# Side-chain edits in a nanobody designed against a YdhG-like protein

The target was a YdhG-like domain-containing protein from an unclassified Candidatus Saccharibacteria organism, and the sequence used may be a single domain of it. The site combined loops with neighboring strand and helix residues, offering aromatic, aliphatic and charged side chains as well as exposed backbone.

Target sequence: MHPLRPKVENIDEYLKLFPSDTQEKLEQIRTLIKESAPDTTETISYAIPCYKLGKKPVIYFAGYEKHVGIYPLPHNIDEAFEKELSSYVAGKGTLKFMLDQPLPIALIKKVILHKYAEAARNT

Starting nanobody (VHH, 116 residues): QVQLQESGGGLVQAGGSLRLSCVASGRISDDTAMVWFRQAPGKERKFVAAIFNIVTSYAESVKGRFTISRDNAKNTVHLQMNSLKPEDTAVYYCHSADFSTNEEYWGKGTQVTVSS

The predicted pose of the binder on its target:
């Protein structure tokens, strides 16, 4: 943990701020985004990792002491998809994944594909 | 609901410094990015700097000259602006984006004018 208010310019620098177990989870999310939404570019926005399609943000993610977060929640999803996400929803806008559990890879990929399709349809 | 109020703007000569402050009416959560934007006359509002938890990021045009910081005890975010240039002249806006609630707020802005 870096108490000196580190500045980051890219996702590689961001990941280095976290302990190895958190970093591993963030790398898994990053890999899933690269695989599922290949036309997006990675950047830092709001001081956290972000993937964009053109100028449009598709997905953000961030690391915390005991969890990782994915932002924002997908919109216009059916009831079955909403039910799949329900145990991971925190507040109105966060998917929260605890570090002491494996990431639900298939579910996260489904979220990425949905958000990518939304961004691509609205370009 | 959060209200944001900027202060610290004004007129300064090139090479000078200013410190902007943004006070939030409520506690700023760890899931909240605090951001400074600026808008020059006739131009789009542009990103300047952001802080999320302890991590910061900067627009290339201000890197090395501006520093963003937050004081959680006072619900305040600061922008220290050094080595000011005439092209830094703009209205500076404080912005909050709370990722846990999907809520965002803007301040009314504070004018910064850098004379040559």
């Amino acid at each position: 943990m870096h108490p000196l208010r580190p500045k980051v310019e890219n996702i590689d620098e961001y990941l280095k701020l976290f302990p190895s177990d958190t970093q591993e989870k963030l790398e898994q999310i990053r890999t899933l985004i690269k695989e599922s939404a290949p036309d997006t570019t990675e950047t830092i926005s709001y001081a956290i990792p972000c993937y964009k399609l053109g100028k449009k943000p598709v997905i953000y993610f961030a690391g915390y002491e005991k969890h990782v977060g994915i932002y924002p929640l997908p919109h216009n999803i059916d009831e079955a998809f909403e039910k799949e996400l329900s145990s991971y929803v925190a507040g109105k806008g966060t998917l929260k994944f605890m570090l002491d559990q494996p990431l639900p890879i298939a579910l996260i990929k489904k979220v990425i594909l949905h958000k990518y399709a939304e961004a691509a349809r609205n370009t | 609901q959060v209200q944001l109020q900027e202060s610290g703007g004004g007129l300064v000569q090139a090479g000078g410094s200013l410190r902007l402050s943004c006070v939030a009416s409520g506690r700023i959560s760890d899931d909240t990015a605090m951001v400074w934007f600026r808008q020059a006359p006739g131009k789009e509002r542009k990103f300047v700097a952001a802080i999320f938890n302890i991590v910061t990021s900067y627009a290339e045009s201000v890197k090395g000259r501006f520093t963003i910081s937050r004081d959680n005890a006072k619900n305040t975010v600061h922008l220290q602006m050094n080595s000011l240039k005439p092209e830094d002249t703009a209205v500076y806006y404080c912005h909050s984006a709370d990722f846990s609630t999907n809520e965002e707020y803007w301040g009314k802005g504070t004018q910064v004018t850098v004379s040559s």

Numbering is sequential along each chain and follows no antibody scheme. All structures and outcomes here were computed, and none was measured at the bench.

In the starting model, binder Ala33, Val35, Ala50, His95, Ala97 and Phe99 surrounded target Tyr46. CDR2 reached target Pro6, Val8, Tyr14 and Leu17, and framework Lys63 formed a salt bridge with target Glu9. Each variant was built on and compared with the reference, the best design up to that point. All edits were in the binder.

## 1. D30G and F52I

Together, D30G in CDR1 and F52I in CDR2 were predicted to be very harmful. Binder Asp30 had only grazed target Tyr64, whereas Phe52 had rested against Ile48 and Tyr64. The variant could not be placed reliably on the target, and the two edits could not be separated in this comparison.

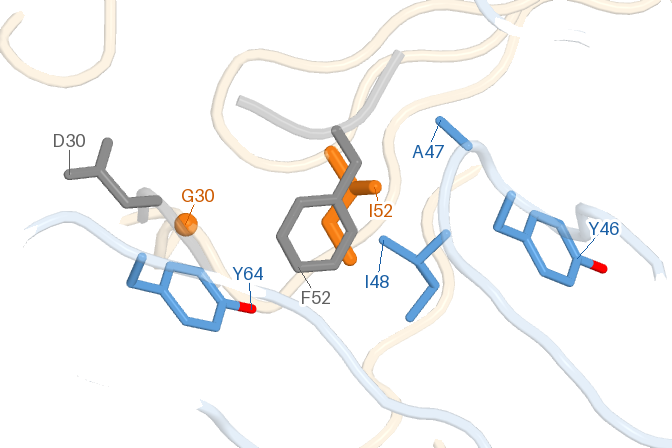
D30G and F52I near target Tyr46, Ala47, Ile48 and Tyr64, with old side chains in gray, new ones in orange and target residues in blue. In every panel, a dashed line is a polar contact in that particular model; a bond that most other predictions lack is treated as absent in the text.

## 2. A33L and I51E

Pairing A33L in CDR1 with I51E in CDR2 was expected to reduce affinity sharply. Binder Ala33 had touched target Tyr46, and Ile51 had been at the fringe of Arg5 and Ala47. No dependable complex emerged. Leucine may have crowded the tyrosine, or glutamate may have been unsuited to a previously hydrophobic position.

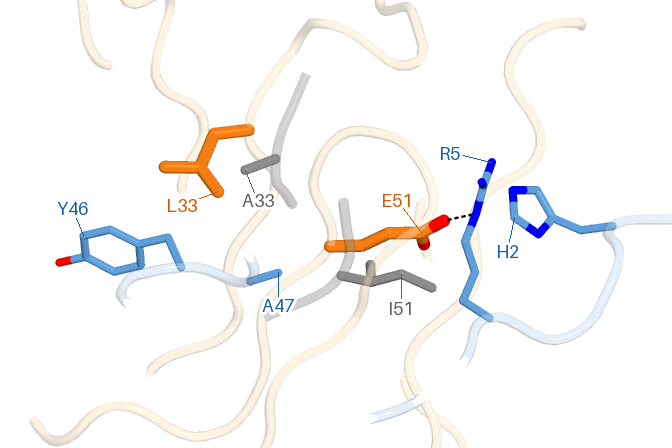
A33L and I51E with target His2, Arg5, Tyr46 and Ala47.

## 3. D31T

D31T in CDR1 was expected to enhance affinity greatly, and the variant became the reference. Binder Asp31 had hydrogen-bonded to target Tyr64, while threonine only brushed Tyr64 and Tyr71. Binder Asp30 now lay against Tyr64 and Ser69 against target Arg5, although Phe99 lost its backbone hydrogen bond to target Thr94. The contacts did not readily explain so large a gain, but a neutral residue may have been easier to accommodate beside the tyrosines than a carboxylate.

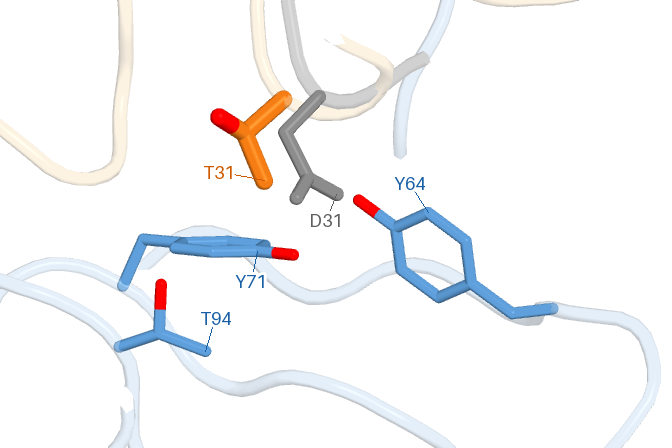
D31T with target Tyr64, Tyr71 and Thr94.

## 4. I54V and S57N

The CDR2 edits I54V and S57N were predicted to be helpful, and both were carried forward. Valine kept the contact that binder Ile54 had made with target Pro6. Ser57 had touched target Ala47, whereas the longer asparagine reached Val8 and Ile44 and hydrogen-bonded to the Ala47 backbone. An amide suits exposed backbone, but neither edit could be credited individually.

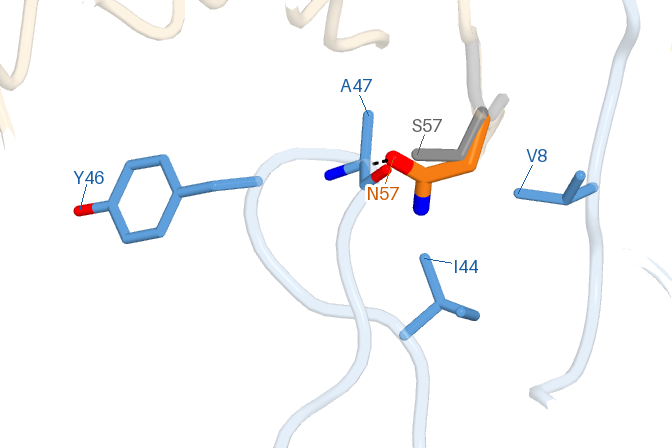
S57N with target Val8, Ile44, Tyr46 and Ala47.

## 5. V54A and F99P

V54A in CDR2 with F99P in CDR3 was predicted to be harmful. Alanine retained only faint contact around target Pro6. Binder Phe99 had spanned target Tyr46, Ile48, Tyr60 and Tyr71, of which proline kept just Tyr60. Binder His95 also lost hold of Tyr46, and Ser100 lost its backbone hydrogen bond with target Lys92. New contacts to target Tyr71 and Gly93 apparently did not compensate for the smaller hydrophobic side chains.

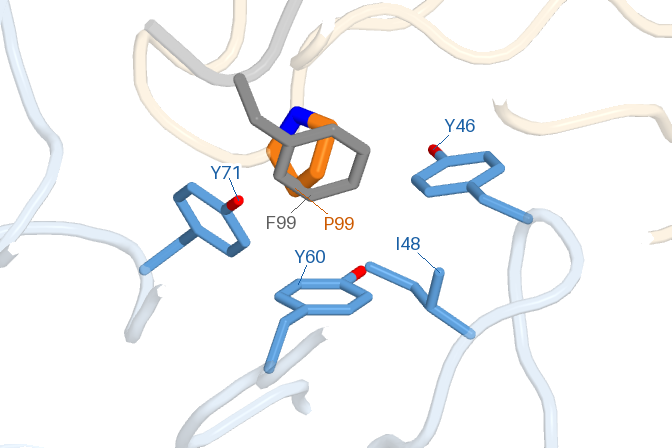
F99P with target Tyr46, Ile48, Tyr60 and Tyr71.

## 6. S100K

A large reduction in affinity was expected from S100K in CDR3. Lysine preserved the backbone hydrogen bonds of binder Ser100 with target Lys92 and Gly93, and added contact with Ala90 and Gly91. Binder Phe99 regained its bond to target Thr94, but Asp30 parted from target Tyr64 and Ser69 from Arg5. A long, positive side chain near target Lys92 may have been unfavorable, though the contacts did not establish this.

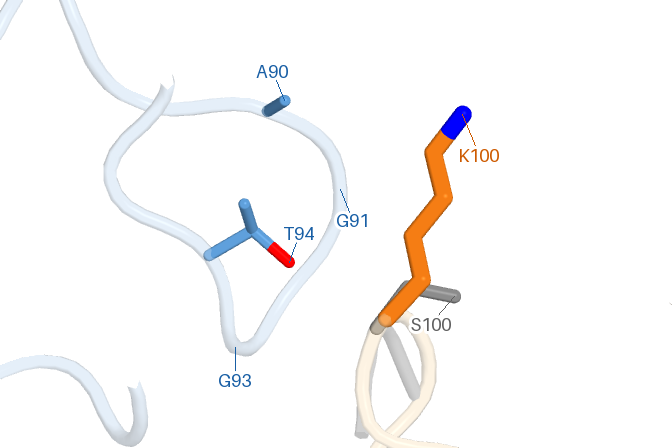
S100K with target Ala90, Gly91, Gly93 and Thr94.

## 7. V55F

V55F in CDR2 was predicted to be strongly harmful. Binder Val55 had nestled among target Val8, Tyr14 and Leu17, and phenylalanine kept these neighbors while adding Pro6 and Phe18. The broader contact brought no benefit, perhaps because this hydrophobic patch had little room for a larger residue.

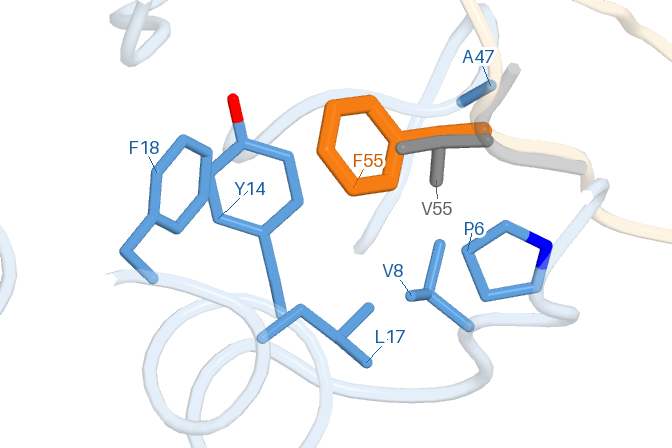
V55F with target Pro6, Val8, Tyr14, Leu17, Phe18 and Ala47.

## 8. V35S and N57S

V35S in CDR1 with N57S in CDR2 was predicted to be harmless, but offered no gain and was not retained. Serine at binder position 35 made weaker contact with target Tyr46 than valine had, and binder His95 lost its hydrogen bond to that tyrosine. Ser57 again touched target Ala47, without the asparagine's hydrogen bond or its reach to Val8 and Ile44. These interactions therefore seemed dispensable, unless the edits offset each other.

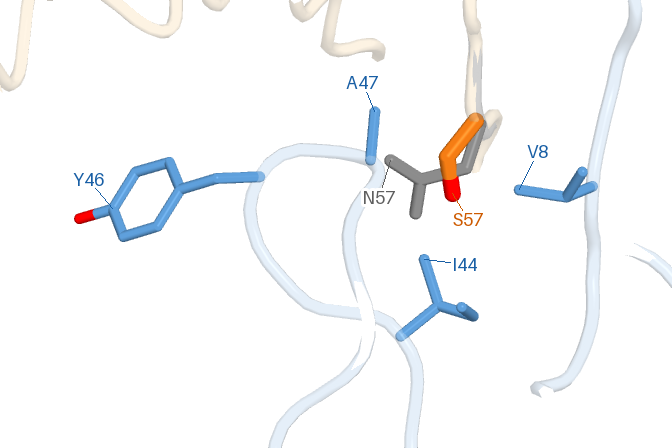
N57S with target Val8, Ile44, Tyr46 and Ala47.

## 9. V55I and N57D

Combining V55I and N57D in CDR2 was expected to reduce affinity substantially. Isoleucine added target Phe18 to the contacts of binder Val55. Aspartate kept the contact with target Ile44 and a bond to the Ala47 backbone, but no longer reached Val8, and binder His95 disengaged from target Tyr46. Extra bulk at position 55 would agree with variant 7, although a partly buried charge at position 57 was also a plausible cause.

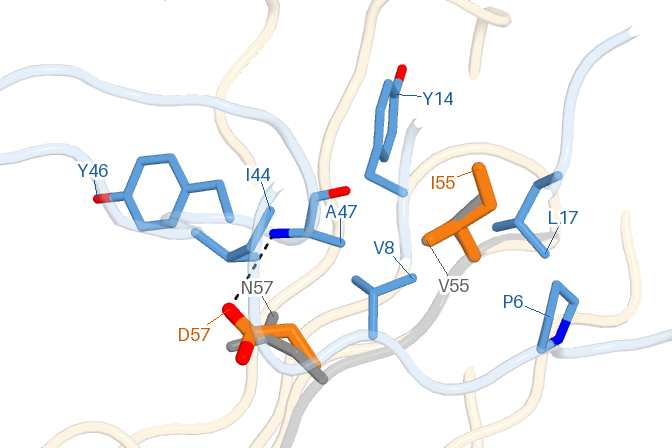
V55I and N57D with target Pro6, Val8, Tyr14, Leu17, Ile44, Tyr46 and Ala47.

## 10. F52I

On its own, F52I was predicted to be very harmful. Binder Phe52 had bridged target Ile48 and Tyr64, whereas isoleucine touched Ala47 and Ile48 and fell short of Tyr64. Binder Val54 also lost its packing against target Pro6, as did His95 against Tyr46. The flat ring appeared to provide a reach that a branched aliphatic chain could not, which may also have contributed to the result for variant 1.

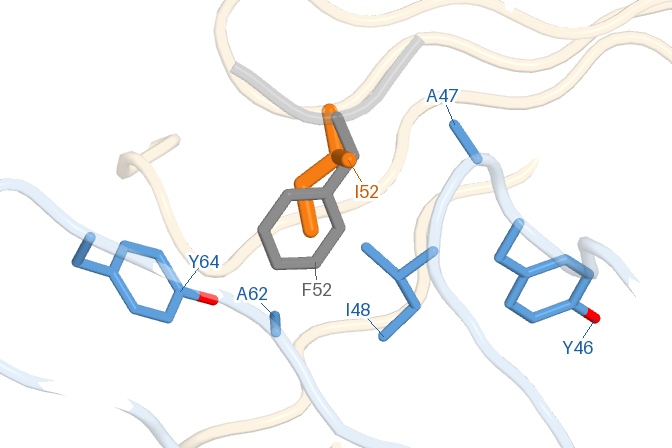
F52I with target Tyr46, Ala47, Ile48, Ala62 and Tyr64.

## 11. A50L and F52M

The CDR2 pair A50L and F52M was expected to reduce affinity severely. It enlarged binder Ala50, which had adjoined target Tyr46, and replaced the ring that met target Ile48 and Tyr64 with a flexible chain. The modelled arrangement was too uncertain to show new contacts, and either edit could have been responsible.

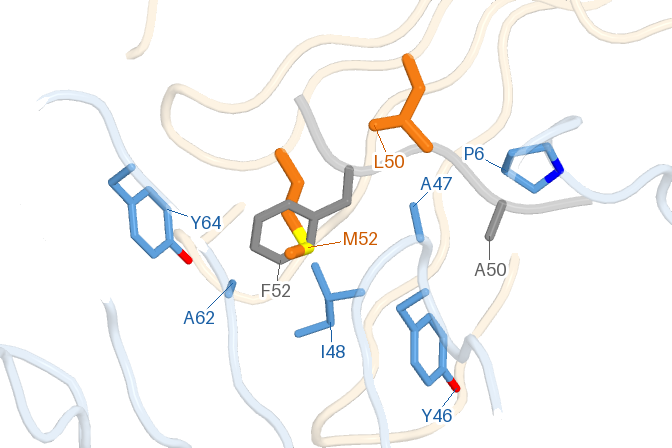
A50L and F52M with target Pro6, Tyr46, Ala47, Ile48, Ala62 and Tyr64.

## 12. F99W and S100G

F99W with S100G, both in CDR3, was predicted to be highly harmful. Tryptophan touched the same target residues as binder Phe99 and added a backbone hydrogen bond to Thr94. Glycine kept the backbone bond with target Lys92 but lost that with Gly93, and binder Asp30 left target Tyr64. These modest changes did not account for the size of the loss, although a bulkier ring or a more flexible loop may have mattered.

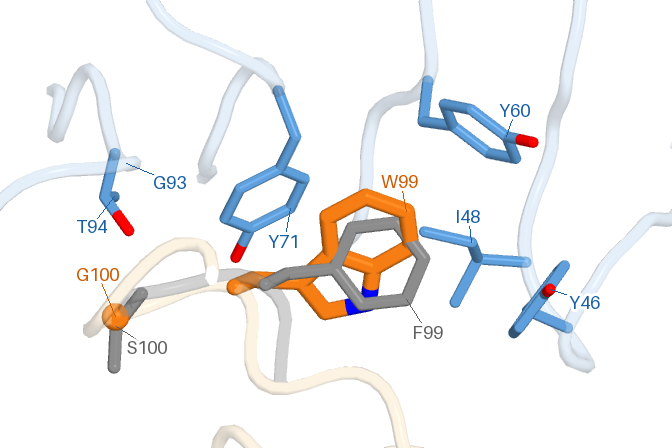
F99W and S100G with target Tyr46, Ile48, Tyr60, Tyr71, Gly93 and Thr94.

## 13. A50L

A50L alone was expected to reduce affinity drastically. The methyl group of binder Ala50 had sat against target Tyr46, and with leucine there no credible binding geometry was found. This suggested that the space beside the tyrosine was tight, and that this edit could have sufficed for the loss in variant 11.

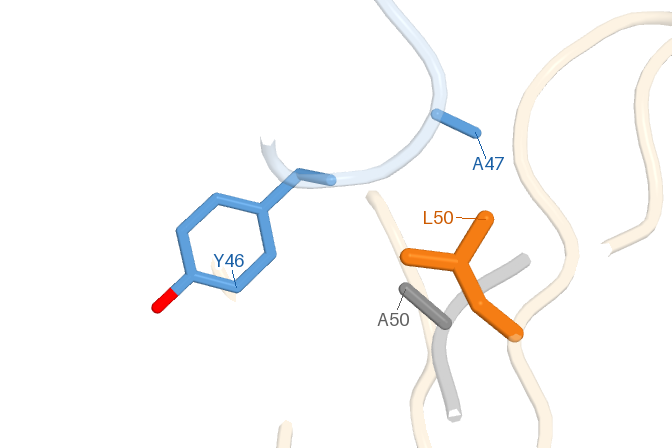
A50L with target Tyr46 and Ala47.

## 14. A33M and H95W

For A33M in CDR1 with H95W in CDR3, the predicted effect was very harmful. Binder Ala33 and His95 had both lined the pocket for target Tyr46, and the histidine had also hydrogen-bonded to it. The variant had no well-defined placement. Both replacements were larger and could have filled the space the tyrosine needed.

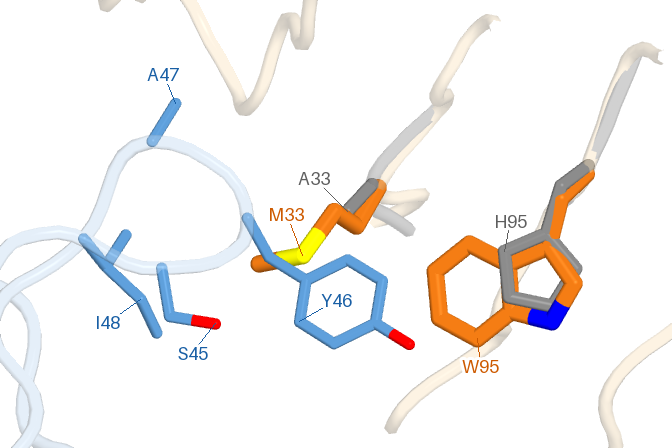
A33M and H95W laid onto the reference pose, with target Ser45, Tyr46, Ala47 and Ile48.

## 15. A50F

A50F in CDR2 was predicted to be severely harmful. It replaced the small binder alanine beside target Tyr46 with a ring, and the complex could no longer be modelled with confidence. Aromatic rings can stack favorably, but the similar results for leucine and phenylalanine pointed to size as the constraint.

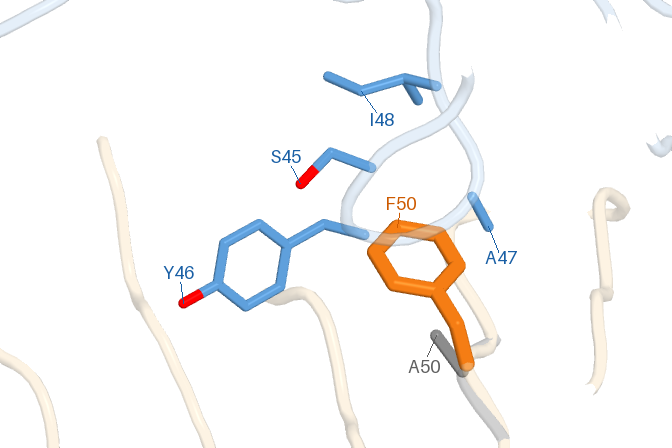
A50F laid onto the reference pose, with target Ser45, Tyr46, Ala47 and Ile48.

## 16. N102E

N102E in CDR3 was expected to enhance affinity, and the variant became the reference. Binder Asn102 had only skimmed target Pro72, Lys92 and Gly93. The longer glutamate lay against Pro72 and hydrogen-bonded to His75, a suitable partner for a carboxylate. Binder Thr31, Phe37 and Phe52 gained contact with target Tyr71, Tyr46 and Ala62, respectively, while Ser100 lost its backbone bond with Lys92. The gain may thus have reflected both the new bond and closer seating elsewhere.

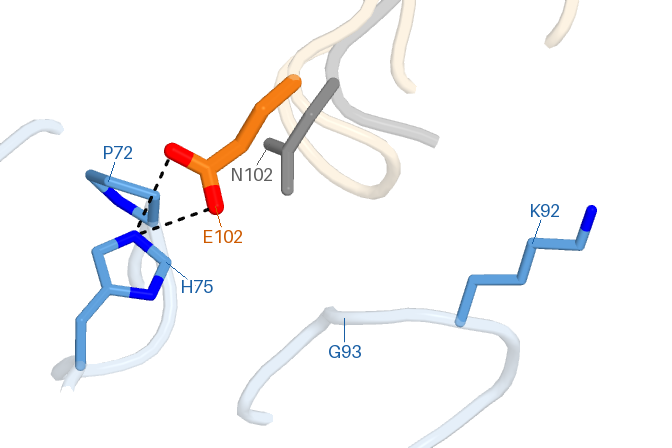
N102E with target Pro72, His75, Lys92 and Gly93.

## 17. T31G

T31G in CDR1 was expected to reduce affinity. Binder Thr31 had rested on target Tyr71, which glycine scarcely reached. Binder Asp30 lost its contact and backbone hydrogen bond with target Tyr64, and Phe52 lost target Ala62. Binder Phe47 gained contact with target Tyr46, and Ser100 with Tyr71 and Gly93, but these apparently did not compensate. Read with variant 3, this suggested that threonine supplied useful shape beyond simply lacking a charge.

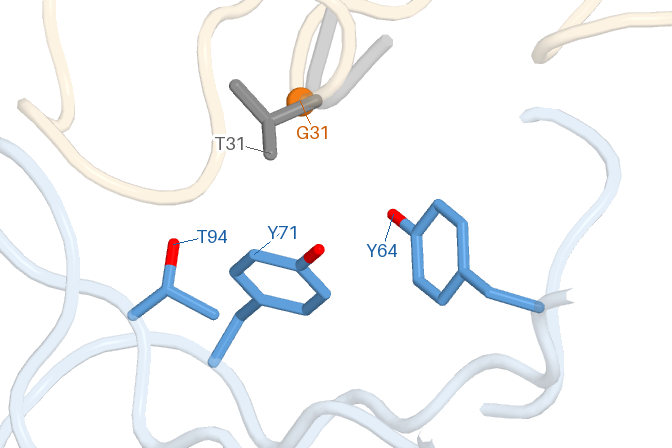
T31G with target Tyr64, Tyr71 and Thr94.

## The final design and the preferences of the site

The best design was variant 16, carrying D31T, I54V, S57N and N102E. Its interface was modelled with confidence, and its predicted affinity was greatly enhanced over the starting design.

Final sequence: QVQLQESGGGLVQAGGSLRLSCVASGRISDTTAMVWFRQAPGKERKFVAAIFNVVTNYAESVKGRFTISRDNAKNTVHLQMNSLKPEDTAVYYCHSADFSTEEEYWGKGTQVTVSS

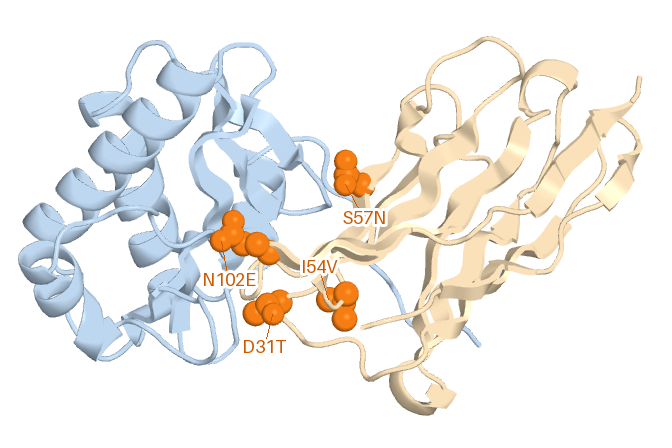
The final complex, with the target in pale blue, the binder in pale orange and side chains that differ from the start as orange spheres.

Above all, the predictions favored leaving room for target Tyr46, in a pocket formed by binder Ala33, Val35, Phe37, Ala50, His95, Ala97 and Phe99. The evidence for a small residue was clearest at position 50, since positions 33 and 95 were enlarged only in paired edits. Phenylalanine was favored at binder position 52, against target Ile48, Ala62 and Tyr64, and, less conclusively, at position 99, among Tyr46, Ile48, Tyr60 and Tyr71. A compact valine at binder position 55 suited target Val8, Tyr14 and Leu17.

At the edges, the predictions favored binder Thr31 beside target Tyr71, Ser100 against the Gly93 loop and Glu102 reaching His75. Neutral asparagine or serine appeared acceptable at binder position 57. The backbone bonds of binder Thr56 to target Pro6 and Val8, and the salt bridge from binder Lys63 to target Glu9, persisted but were never tested directly. The changes to avoid, according to the predictions, were added bulk at binder positions 50 and 55, loss of the ring at 52, aspartate or glycine at 31, and lysine at 100.